The target was the single-stranded DNA-binding protein from Demequina.

Target sequence: MFRTRASLSGFIVSEPALTATERGDARLYVRVGQEHFHRGEDGSFTPLEPTFHDLVVFGRTAERAAEHLAKGDRFIAEGRIRRFTRVGTDGVETDAEEFVAARIGHDVARTSYTVERARRAKQEAPAAPEETATQPTPPTLTA
Starting binder: GEAEMAELVELLVEAANPEHFDIAEARLRDMDERELNEFIAFAERRVRRLSPSEKRQVLETMEVIAEDLAEEHDFSGFLAFLEREVNQ

Computed backbone of the complex, before any changes:
Amino acid sequence: MFRTRASLSGFIVSEPALTATERGDARLYVRVGQEHFHRGEDGSFTPLEPTFHDLVVFGRTAERAAEHLAKGDRFIAEGRIRRFTRVGTDGVETDAEEFVAARIGHDVARTSYTVERARRAKQEAPAAPEETATQPTPPTLTA
Amino acid sequence: GEAEMAELVELLVEAANPEHFDIAEARLRDMDERELNEFIAFAERRVRRLSPSEKRQVLETMEVIAEDLAEEHDFSGFLAFLEREVNQ
Repeated sequence: MFRTRASLSGFIVSEPALTATERGDARLYVRVGQEHFHRGEDGSFTPLEPTFHDLVVFGRTAERAAEHLAKGDRFIAEGRIRRFTRVGTDGVETDAEEFVAARIGHDVARTSYTVERARRAKQEAPAAPEETATQPTPPTLTA
Repeated sequence: GEAEMAELVELLVEAANPEHFDIAEARLRDMDERELNEFIAFAERRVRRLSPSEKRQVLETMEVIAEDLAEEHDFSGFLAFLEREVNQ
């Protein structure tokens, strides 16, 4: 039986921002974009305005993504769409959504890189990253 | 430590809050086998003392997490335990 989860692909539009949650867990925030096209009745394709979305990652994956992803990169992520209410500084509630990625990587067709394979690479314990980033306010949870 | 494991159980109980869910899932994803076995042993003792509604919340949360993390971890024994606790 196929296991199904949501996927998202696109391009990174903001500098990835790594912070810690109130409980001390690593959290990566990045703004991402998707290109869209309209197929006309004559078979032509017309570009539409890109859409932009919030993407978040937690834990070790967030730390590694901060080291390897940059603005402009093409990516593929697996995770879920999270919908919630955001409360602004004026107290006004607005609907928001974000993609919470469990897995994320570069789109290999659109990225040039080398792969260091774990069985051939020296295993070293990674140092914990310093957490000094400022980022947009994380979404307020609606419980 | 025990405090960290207790906090993770609390996050699982409170995972109707999406951020608590996301943090709990990430912490479980990041565990190695030893850490996971230690957590499961602790969690089994802690869950027995939860209310029926809290036990049900932990089961529902872990059903989703176990599916999401099926490539990282085998939660089948813990799920069977939770199902027994909820159905007694």

Structures and verdicts on binding alike came from computation; nothing here was measured.

Introduced into this binder, the mutations E7→D and L12→M, both on helix 1, were predicted to be an improvement for binding. E7 had lain against the target's R23 and formed a salt bridge with it; D7, one carbon shorter, kept both contacts. Neither L12 nor M12 touched the target steadily. Elsewhere, binder E19, in the loop before helix 2, came to rest on the target's F58. The contacts do not show which mutation helped. This mutant became the incumbent.

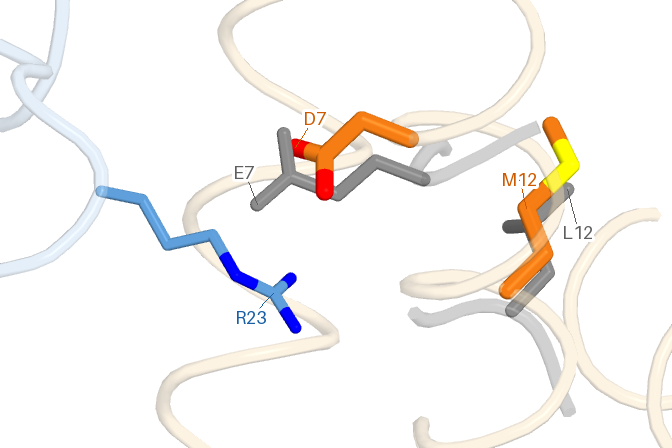
Binder mutations E7→D and L12→M near target R23, with the old side chains in gray, the new ones in orange and the target's residues in blue. In every panel, a dashed line is a polar contact in that particular model; the description keeps to bonds found in a majority of the models.

Per the model, binding after R29→F and D30→T, two neighbors on helix 2, moved sharply downward relative to the incumbent. The side chain of R29 had hydrogen-bonded to the backbone of the target's F58; F29 lay against target A102 and R103 instead. D30 had lain against target R60, with hydrogen bonds from both its side chain and its backbone, and T30 kept only the backbone one. New salt bridges from binder E35 to R60 and E72 to R5 did not compensate. The lost polar contacts probably mattered, though the two mutations cannot be separated. The incumbent stood.

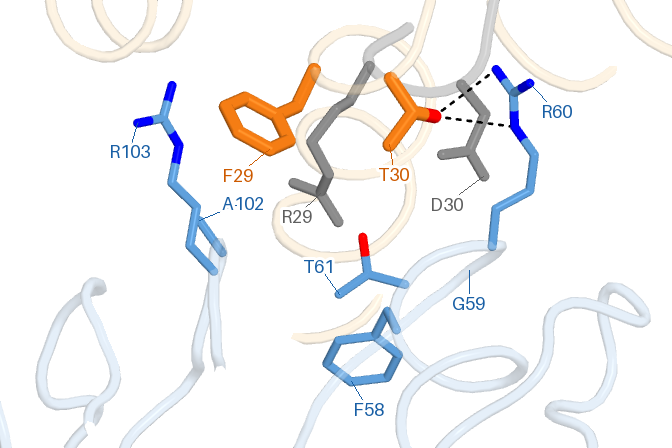
Binder mutations R29→F and D30→T near target F58, G59, R60, T61, A102 and R103.

Engineered into the incumbent, the D22→Y and R29→E mutations, again on helix 2, were predicted to loosen binding to the target severely. D22 had rested on target F58 and V100 and paired with R82. Y22 kept the first two contacts and added R80, but a neutral tyrosine could not replace the salt bridge, a likely part of the loss. R29 gave up its hydrogen bond to the backbone of F58, while E29 formed a salt bridge with target R103. D7 also lost its packing against R23, and D30 its backbone hydrogen bond to R60. The mutant was dropped.

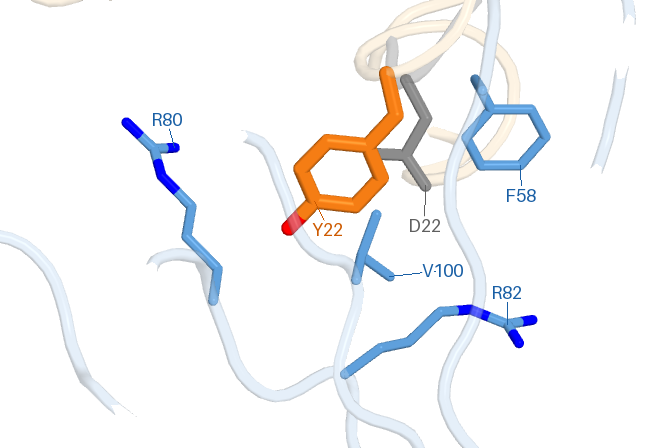
Binder mutation D22→Y near target F58, R80, R82 and V100.

Introduced into this binder, D7→K on helix 1 and E72→Y on helix 4 were together predicted to be a large setback for binding. In the incumbent, D7 paired with target R23 and E72 with target R103. The model could not place this mutant reliably, so its new contacts cannot be read. Charge offers a plausible reason: lysine would bring a positive group toward an arginine, and tyrosine would remove a negative one. The incumbent was kept.

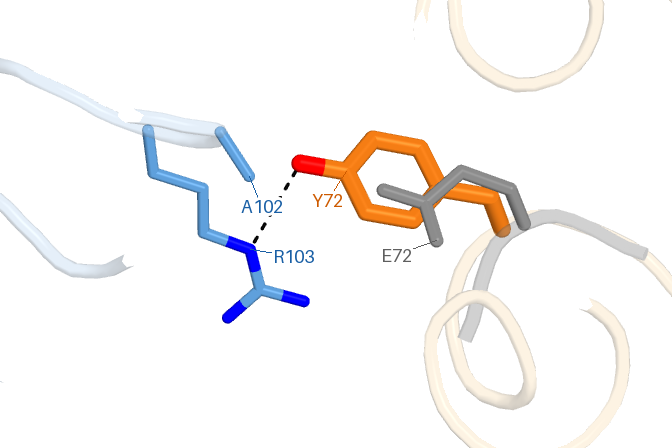
Binder mutation E72→Y near target A102 and R103.

Per the model, binding after P18→G, in the loop before helix 2, and D68→H, on helix 4, moved upward relative to the incumbent. P18 had packed against target R82, which G18 hardly reached. D68 had made a backbone hydrogen bond to target R5 and a salt bridge with R80; H68 instead used its side chain to hydrogen-bond to R5 and lay against it. E19 gained a salt bridge with the target's R27, despite sitting near the like-charged E98, while D22 lost its pairing with R82. With contacts both won and lost, the reason for the gain stays open. This mutant became the new incumbent.

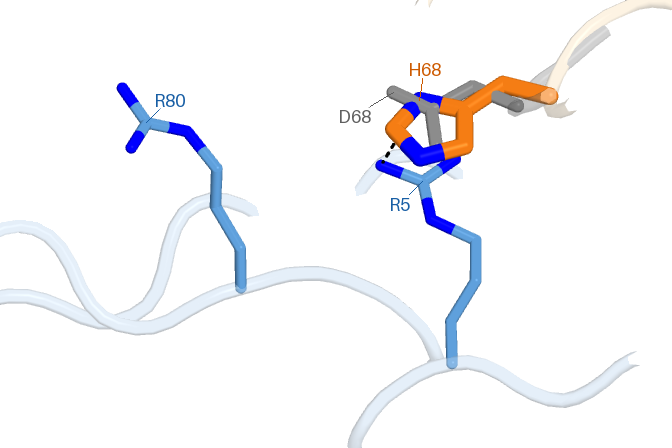
Binder mutation D68→H near target R5 and R80.

Engineered into the incumbent, the E19→Q and D30→L mutations were predicted to loosen binding to the target severely. E19 had rested on target R27 and F58 and paired with R27, with E98 close by. D30 had packed against target R60 and hydrogen-bonded through its side chain to that residue's backbone. No trustworthy placement emerged for the mutant, so the contacts of Q19 and L30 are unknown. Both mutations removed a negative charge from beside an arginine, which may account for the fall. The incumbent remained.

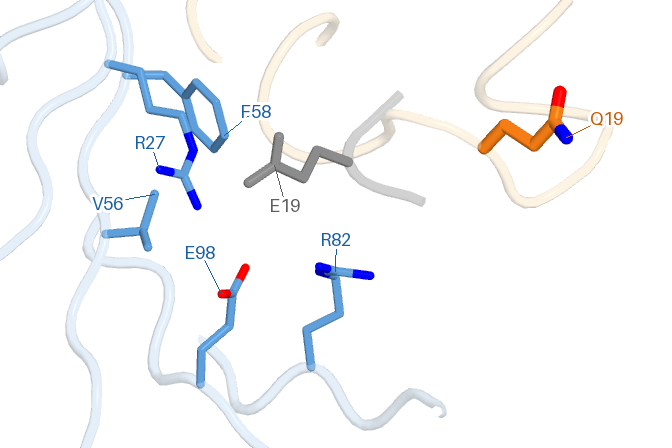
Binder mutation E19→Q near target R27, V56, F58, R82 and E98, with the mutant laid onto the earlier design's pose.

Introduced into this binder, E10→T and L11→M, adjacent on helix 1, were predicted to be a neutral change for binding. E10 had only grazed target R23, and T10 did the same. L11 had packed against R23, and so did M11, another flexible nonpolar side chain of similar size. Around them, binder H20 gained a hydrogen bond to R23 while E14 lost its salt bridge with it, a trade that may have evened out. The incumbent was not replaced.

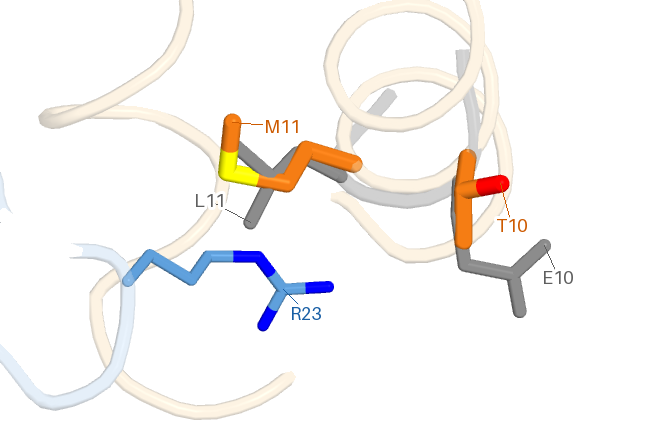
Binder mutations E10→T and L11→M near target R23.

Per the model, binding after D22→Y and E25→M, both on helix 2, moved steeply downward relative to the incumbent. D22 now paired with target R80 while resting on F58 and V100. Y22 covered F58, V100, R80 and R82, yet had no charge to offer. E25 had formed a salt bridge with target R5, whereas M25 merely skimmed A102. Further contacts also went: E19 with target R27, F21 with R80, and the H68 hydrogen bond to R5. Losing two negative charges among arginines probably outweighed tyrosine's broader contact. The incumbent held.

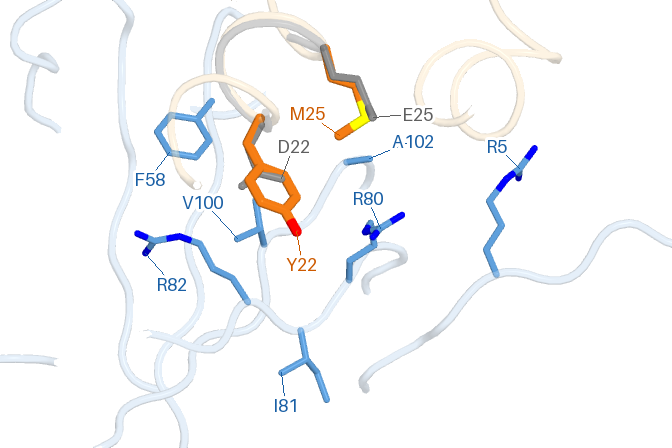
Binder mutations D22→Y and E25→M near target R5, F58, R80, I81, R82, V100 and A102.

Engineered into the incumbent, the R29→Q and H68→D mutations were predicted to preserve binding to the target. R29 had hydrogen-bonded to the backbone of F58; Q29 only brushed target A102 and R103. H68 had hydrogen-bonded to target R5 and packed against it, while D68 kept the packing and formed a salt bridge. That charge pairing may have offset the loss at position 29. The mutant was not carried forward, so H68 stayed.

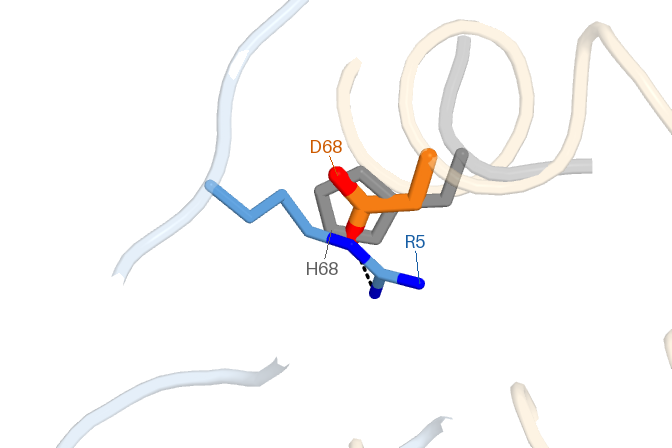
Binder mutation H68→D near target R5.

Introduced into this binder, A26→I on helix 2 and E67→N on helix 4 were predicted to be a severe setback for binding. A26 had packed against target F58, and I26 did too. E67 had lain against target R3, which N67 scarcely reached. More strikingly, E19 lost its packing and salt bridge with target R27. New hydrogen bonds, from the backbone of G18 to R80 and from the side chain of R29 to the backbone of A102, did not rescue the mutant. Isoleucine's extra bulk may have disturbed the fit, but the contacts do not prove it. The incumbent stayed.

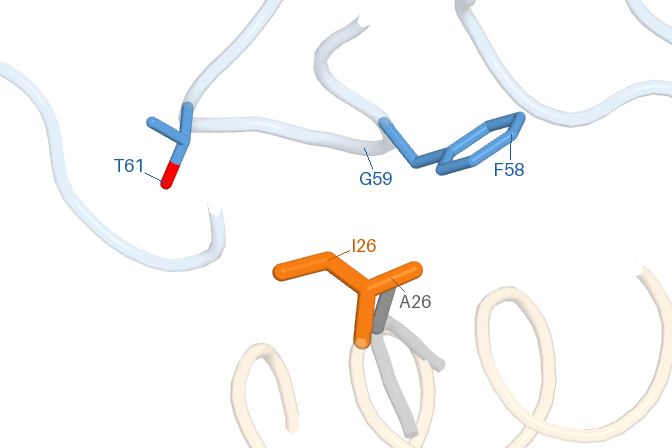
Binder mutation A26→I near target F58, G59 and T61.

Per the model, binding after E10→K and E14→Y, both on helix 1, moved far downward relative to the incumbent. K10 grazed target R23 much as E10 had. E14 had formed a salt bridge with R23, and Y14 had no steady contact. D7 lost its packing against R23, and binder R27 drew near that same arginine, like charge facing like. Backbone hydrogen bonds from E67 and H68 to target R3 were new. The shift from negative to positive charge around R23 is a reasonable explanation. The mutant was set aside.

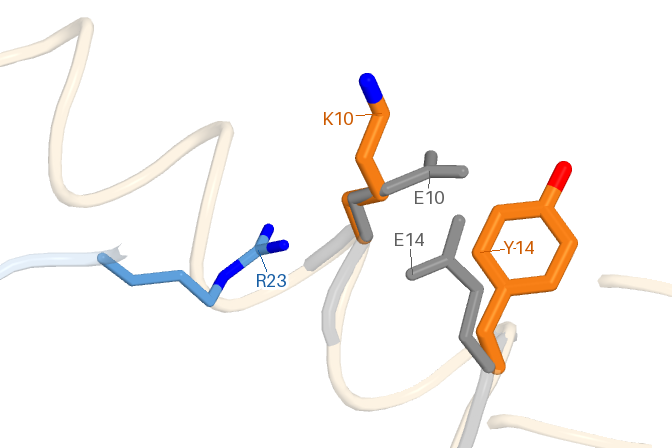
Binder mutations E10→K and E14→Y near target R23.

Engineered into the incumbent, the R27→E mutation on helix 2 and E67→K on helix 4 were predicted to loosen binding to the target severely. Binder R27 had paired with the target's D25, one of the few acidic residues at this site, and E67 had packed against target R3. The mutant had no dependable predicted placement. Both mutations reversed a charge, so each would probably have set like against like. The incumbent was retained.

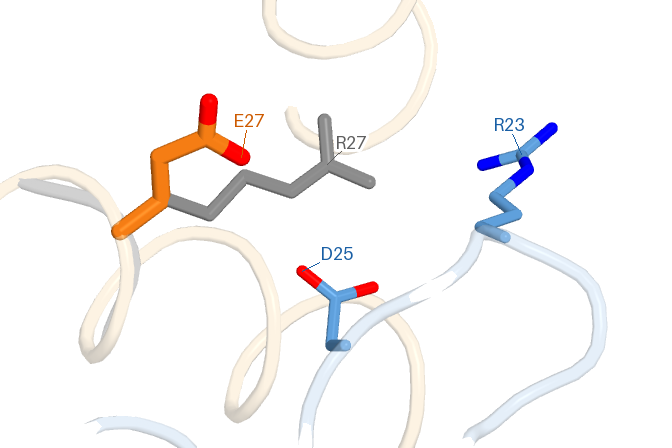
Binder mutation R27→E near target R23 and D25, with the mutant laid onto the earlier design's pose.

Introduced into this binder, E63→R and E71→D, both on helix 4, were predicted to be an improvement for binding. Neither E63 nor R63 made steady contact with the target. E71 had paired with target R103; the shorter D71 paired with R3 instead. Around them, the backbone of G18 hydrogen-bonded to R82, R29 packed against A102, and A70 lay against R3. These added contacts may explain the gain, without showing which mutation brought it. This mutant became the incumbent.

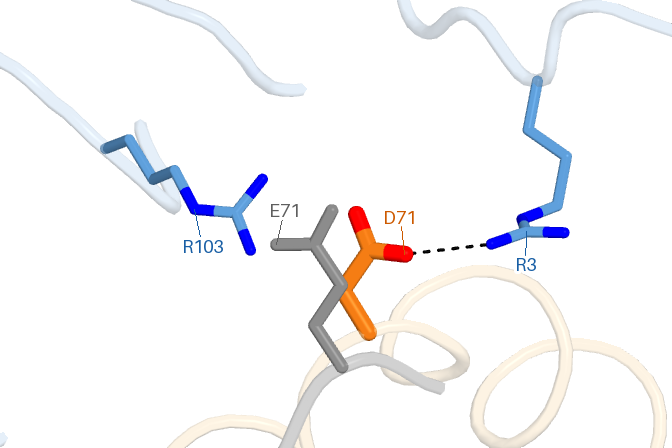
Binder mutation E71→D near target R3 and R103.

Per the model, binding after G18→P and H68→D moved far downward relative to the incumbent. P18 kept the backbone hydrogen bond to target R82 and added packing against it. D68 exchanged the histidine's contacts with R5 for a backbone hydrogen bond to R5 and a salt bridge with R80. D22 paired with R82 but sat near E98. Meanwhile E25 lost its salt bridge with R5, and R29 its hydrogen bond to the backbone of F58. Since H68→D had been neutral alongside R29→Q, proline may bear more of the blame, though the background had changed. The incumbent stood.

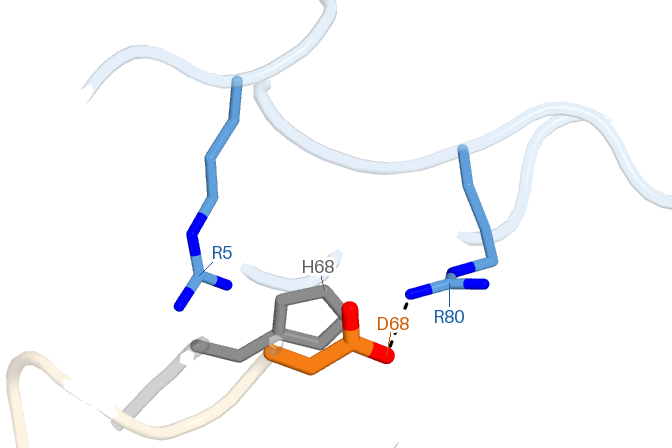
Binder mutation H68→D near target R5 and R80.

Engineered into the incumbent, the E19→D and D22→N mutations were predicted to loosen binding to the target. E19 had paired with target R27 and rested on F58. The shorter D19 paired with R82 instead, still near E98. N22 kept the packing of D22 against F58 and V100 but not its salt bridge with R80, as expected of a neutral side chain. The contacts of G18 with R82, E25 with R5 and R29 with the backbone of F58 also disappeared. The incumbent was kept.

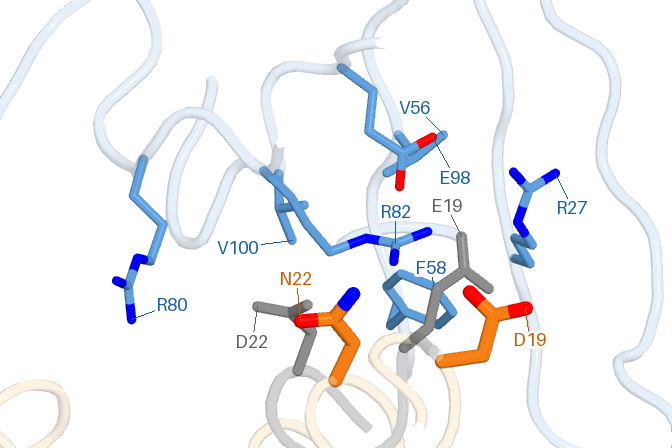
Binder mutations E19→D and D22→N near target R27, V56, F58, R80, R82, E98 and V100.

Introduced into this binder, R27→Y and D30→E, both on helix 2, were predicted to be a severe setback for binding. Y27 replaced the salt bridge to target D25 with a hydrogen bond and packing. E30 kept every kind of contact D30 had made with target R60, and added G59 and T61. Yet D7 lost its salt bridge with R23, and G18 its hydrogen bond to R82. Loss of the positive charge facing D25 may have contributed; the richer contacts of E30 do not explain the fall. The mutant was rejected.

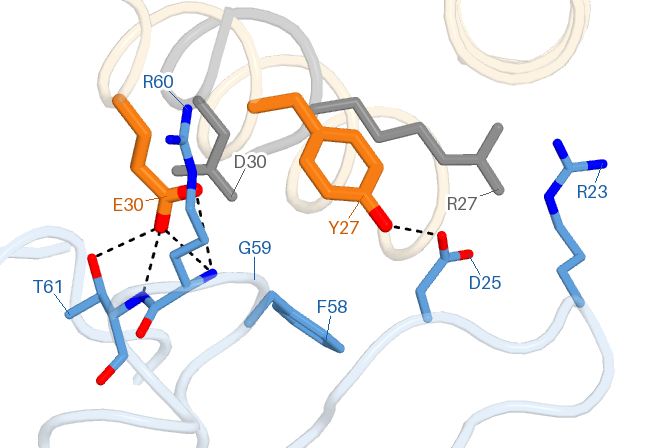
Binder mutations R27→Y and D30→E near target R23, D25, F58, G59, R60 and T61.

Per the model, binding after L11→Q and D30→Y moved far downward relative to the incumbent. Q11 still packed against target R23 and added a hydrogen bond. Y30 lay against R60 and hydrogen-bonded to T61, but lost D30's salt bridge and hydrogen bonds to R60. R29 let go of F58 and A102 and ended near the like-charged R5 and R103. The missing negative charge at position 30 is a likely factor. The incumbent remained.

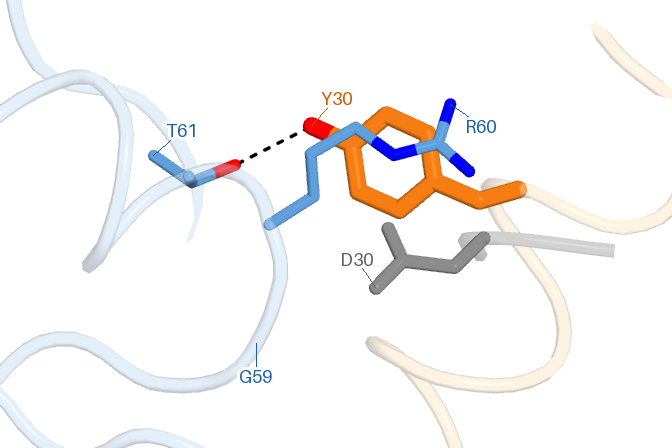
Binder mutation D30→Y near target G59, R60 and T61.

Engineered into the incumbent, the L11→Y and E25→I mutations were predicted to loosen binding to the target severely. Y11 scarcely met target R23, against which L11 had packed. I25 made no steady contact, where E25 had paired with R5; a nonpolar side chain cannot replace that salt bridge. G18 lost its hydrogen bond to R82, I23 its packing against T21, and H68 its hydrogen bond to R5. A new salt bridge from D71 to R5 did not make up for this. The incumbent was unchanged.

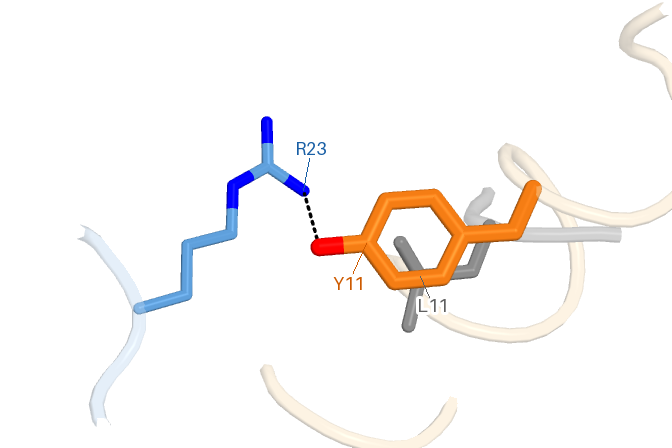
Binder mutation L11→Y near target R23.

The best design overall was therefore the mutant that added E63→R and E71→D to E7→D, L12→M, P18→G and D68→H. It was predicted to bind far better than the starting binder.

Final binder: GEAEMADLVELMVEAANGEHFDIAEARLRDMDERELNEFIAFAERRVRRLSPSEKRQVLETMRVIAEHLADEHDFSGFLAFLEREVNQ

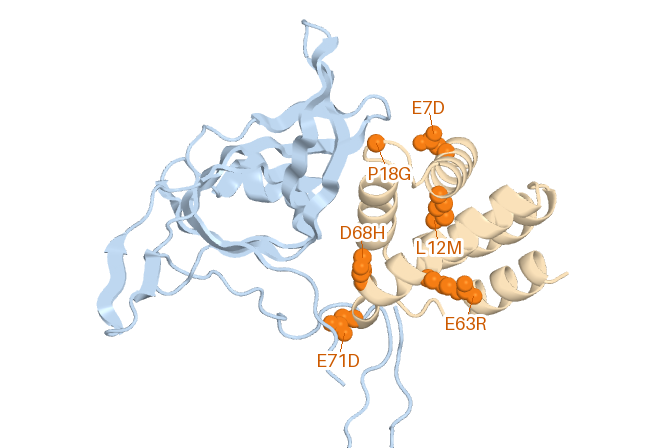
The whole final complex, with the target in pale blue, the binder in pale orange and the side chains that differ from the start as orange spheres.

This target presents a site rich in arginine, and the predictions favor a binder that meets it with well-placed acids: D7 and E14 at R23, D22 at R80, E25 at R5, D30 at R60, D71 at R3 and E72 at R103. Mutants that lost the acid at 7, 14, 22, 25, 30 or 72 all fared worse, though always with a second mutation present. Charge alone was not enough, since the mutant with D30→E also failed. The target's acids call for the opposite: R27 suits D25, and E19 must reach the target's R27 despite E98 nearby.

Between the charges, I23 and the small A26 cover F58, and extra bulk at 26 is best avoided. Position 11 favors a flexible nonpolar side chain, leucine or methionine. G18 and H68 belong to the best design, but aspartate at 68 had mixed results. R29 is less certain: glutamine was tolerated in one pair, while phenylalanine and glutamate appeared in losing ones. Above all, the predictions advise against placing positive charge toward R23 or R3, or trading a salt bridge for a larger neutral surface.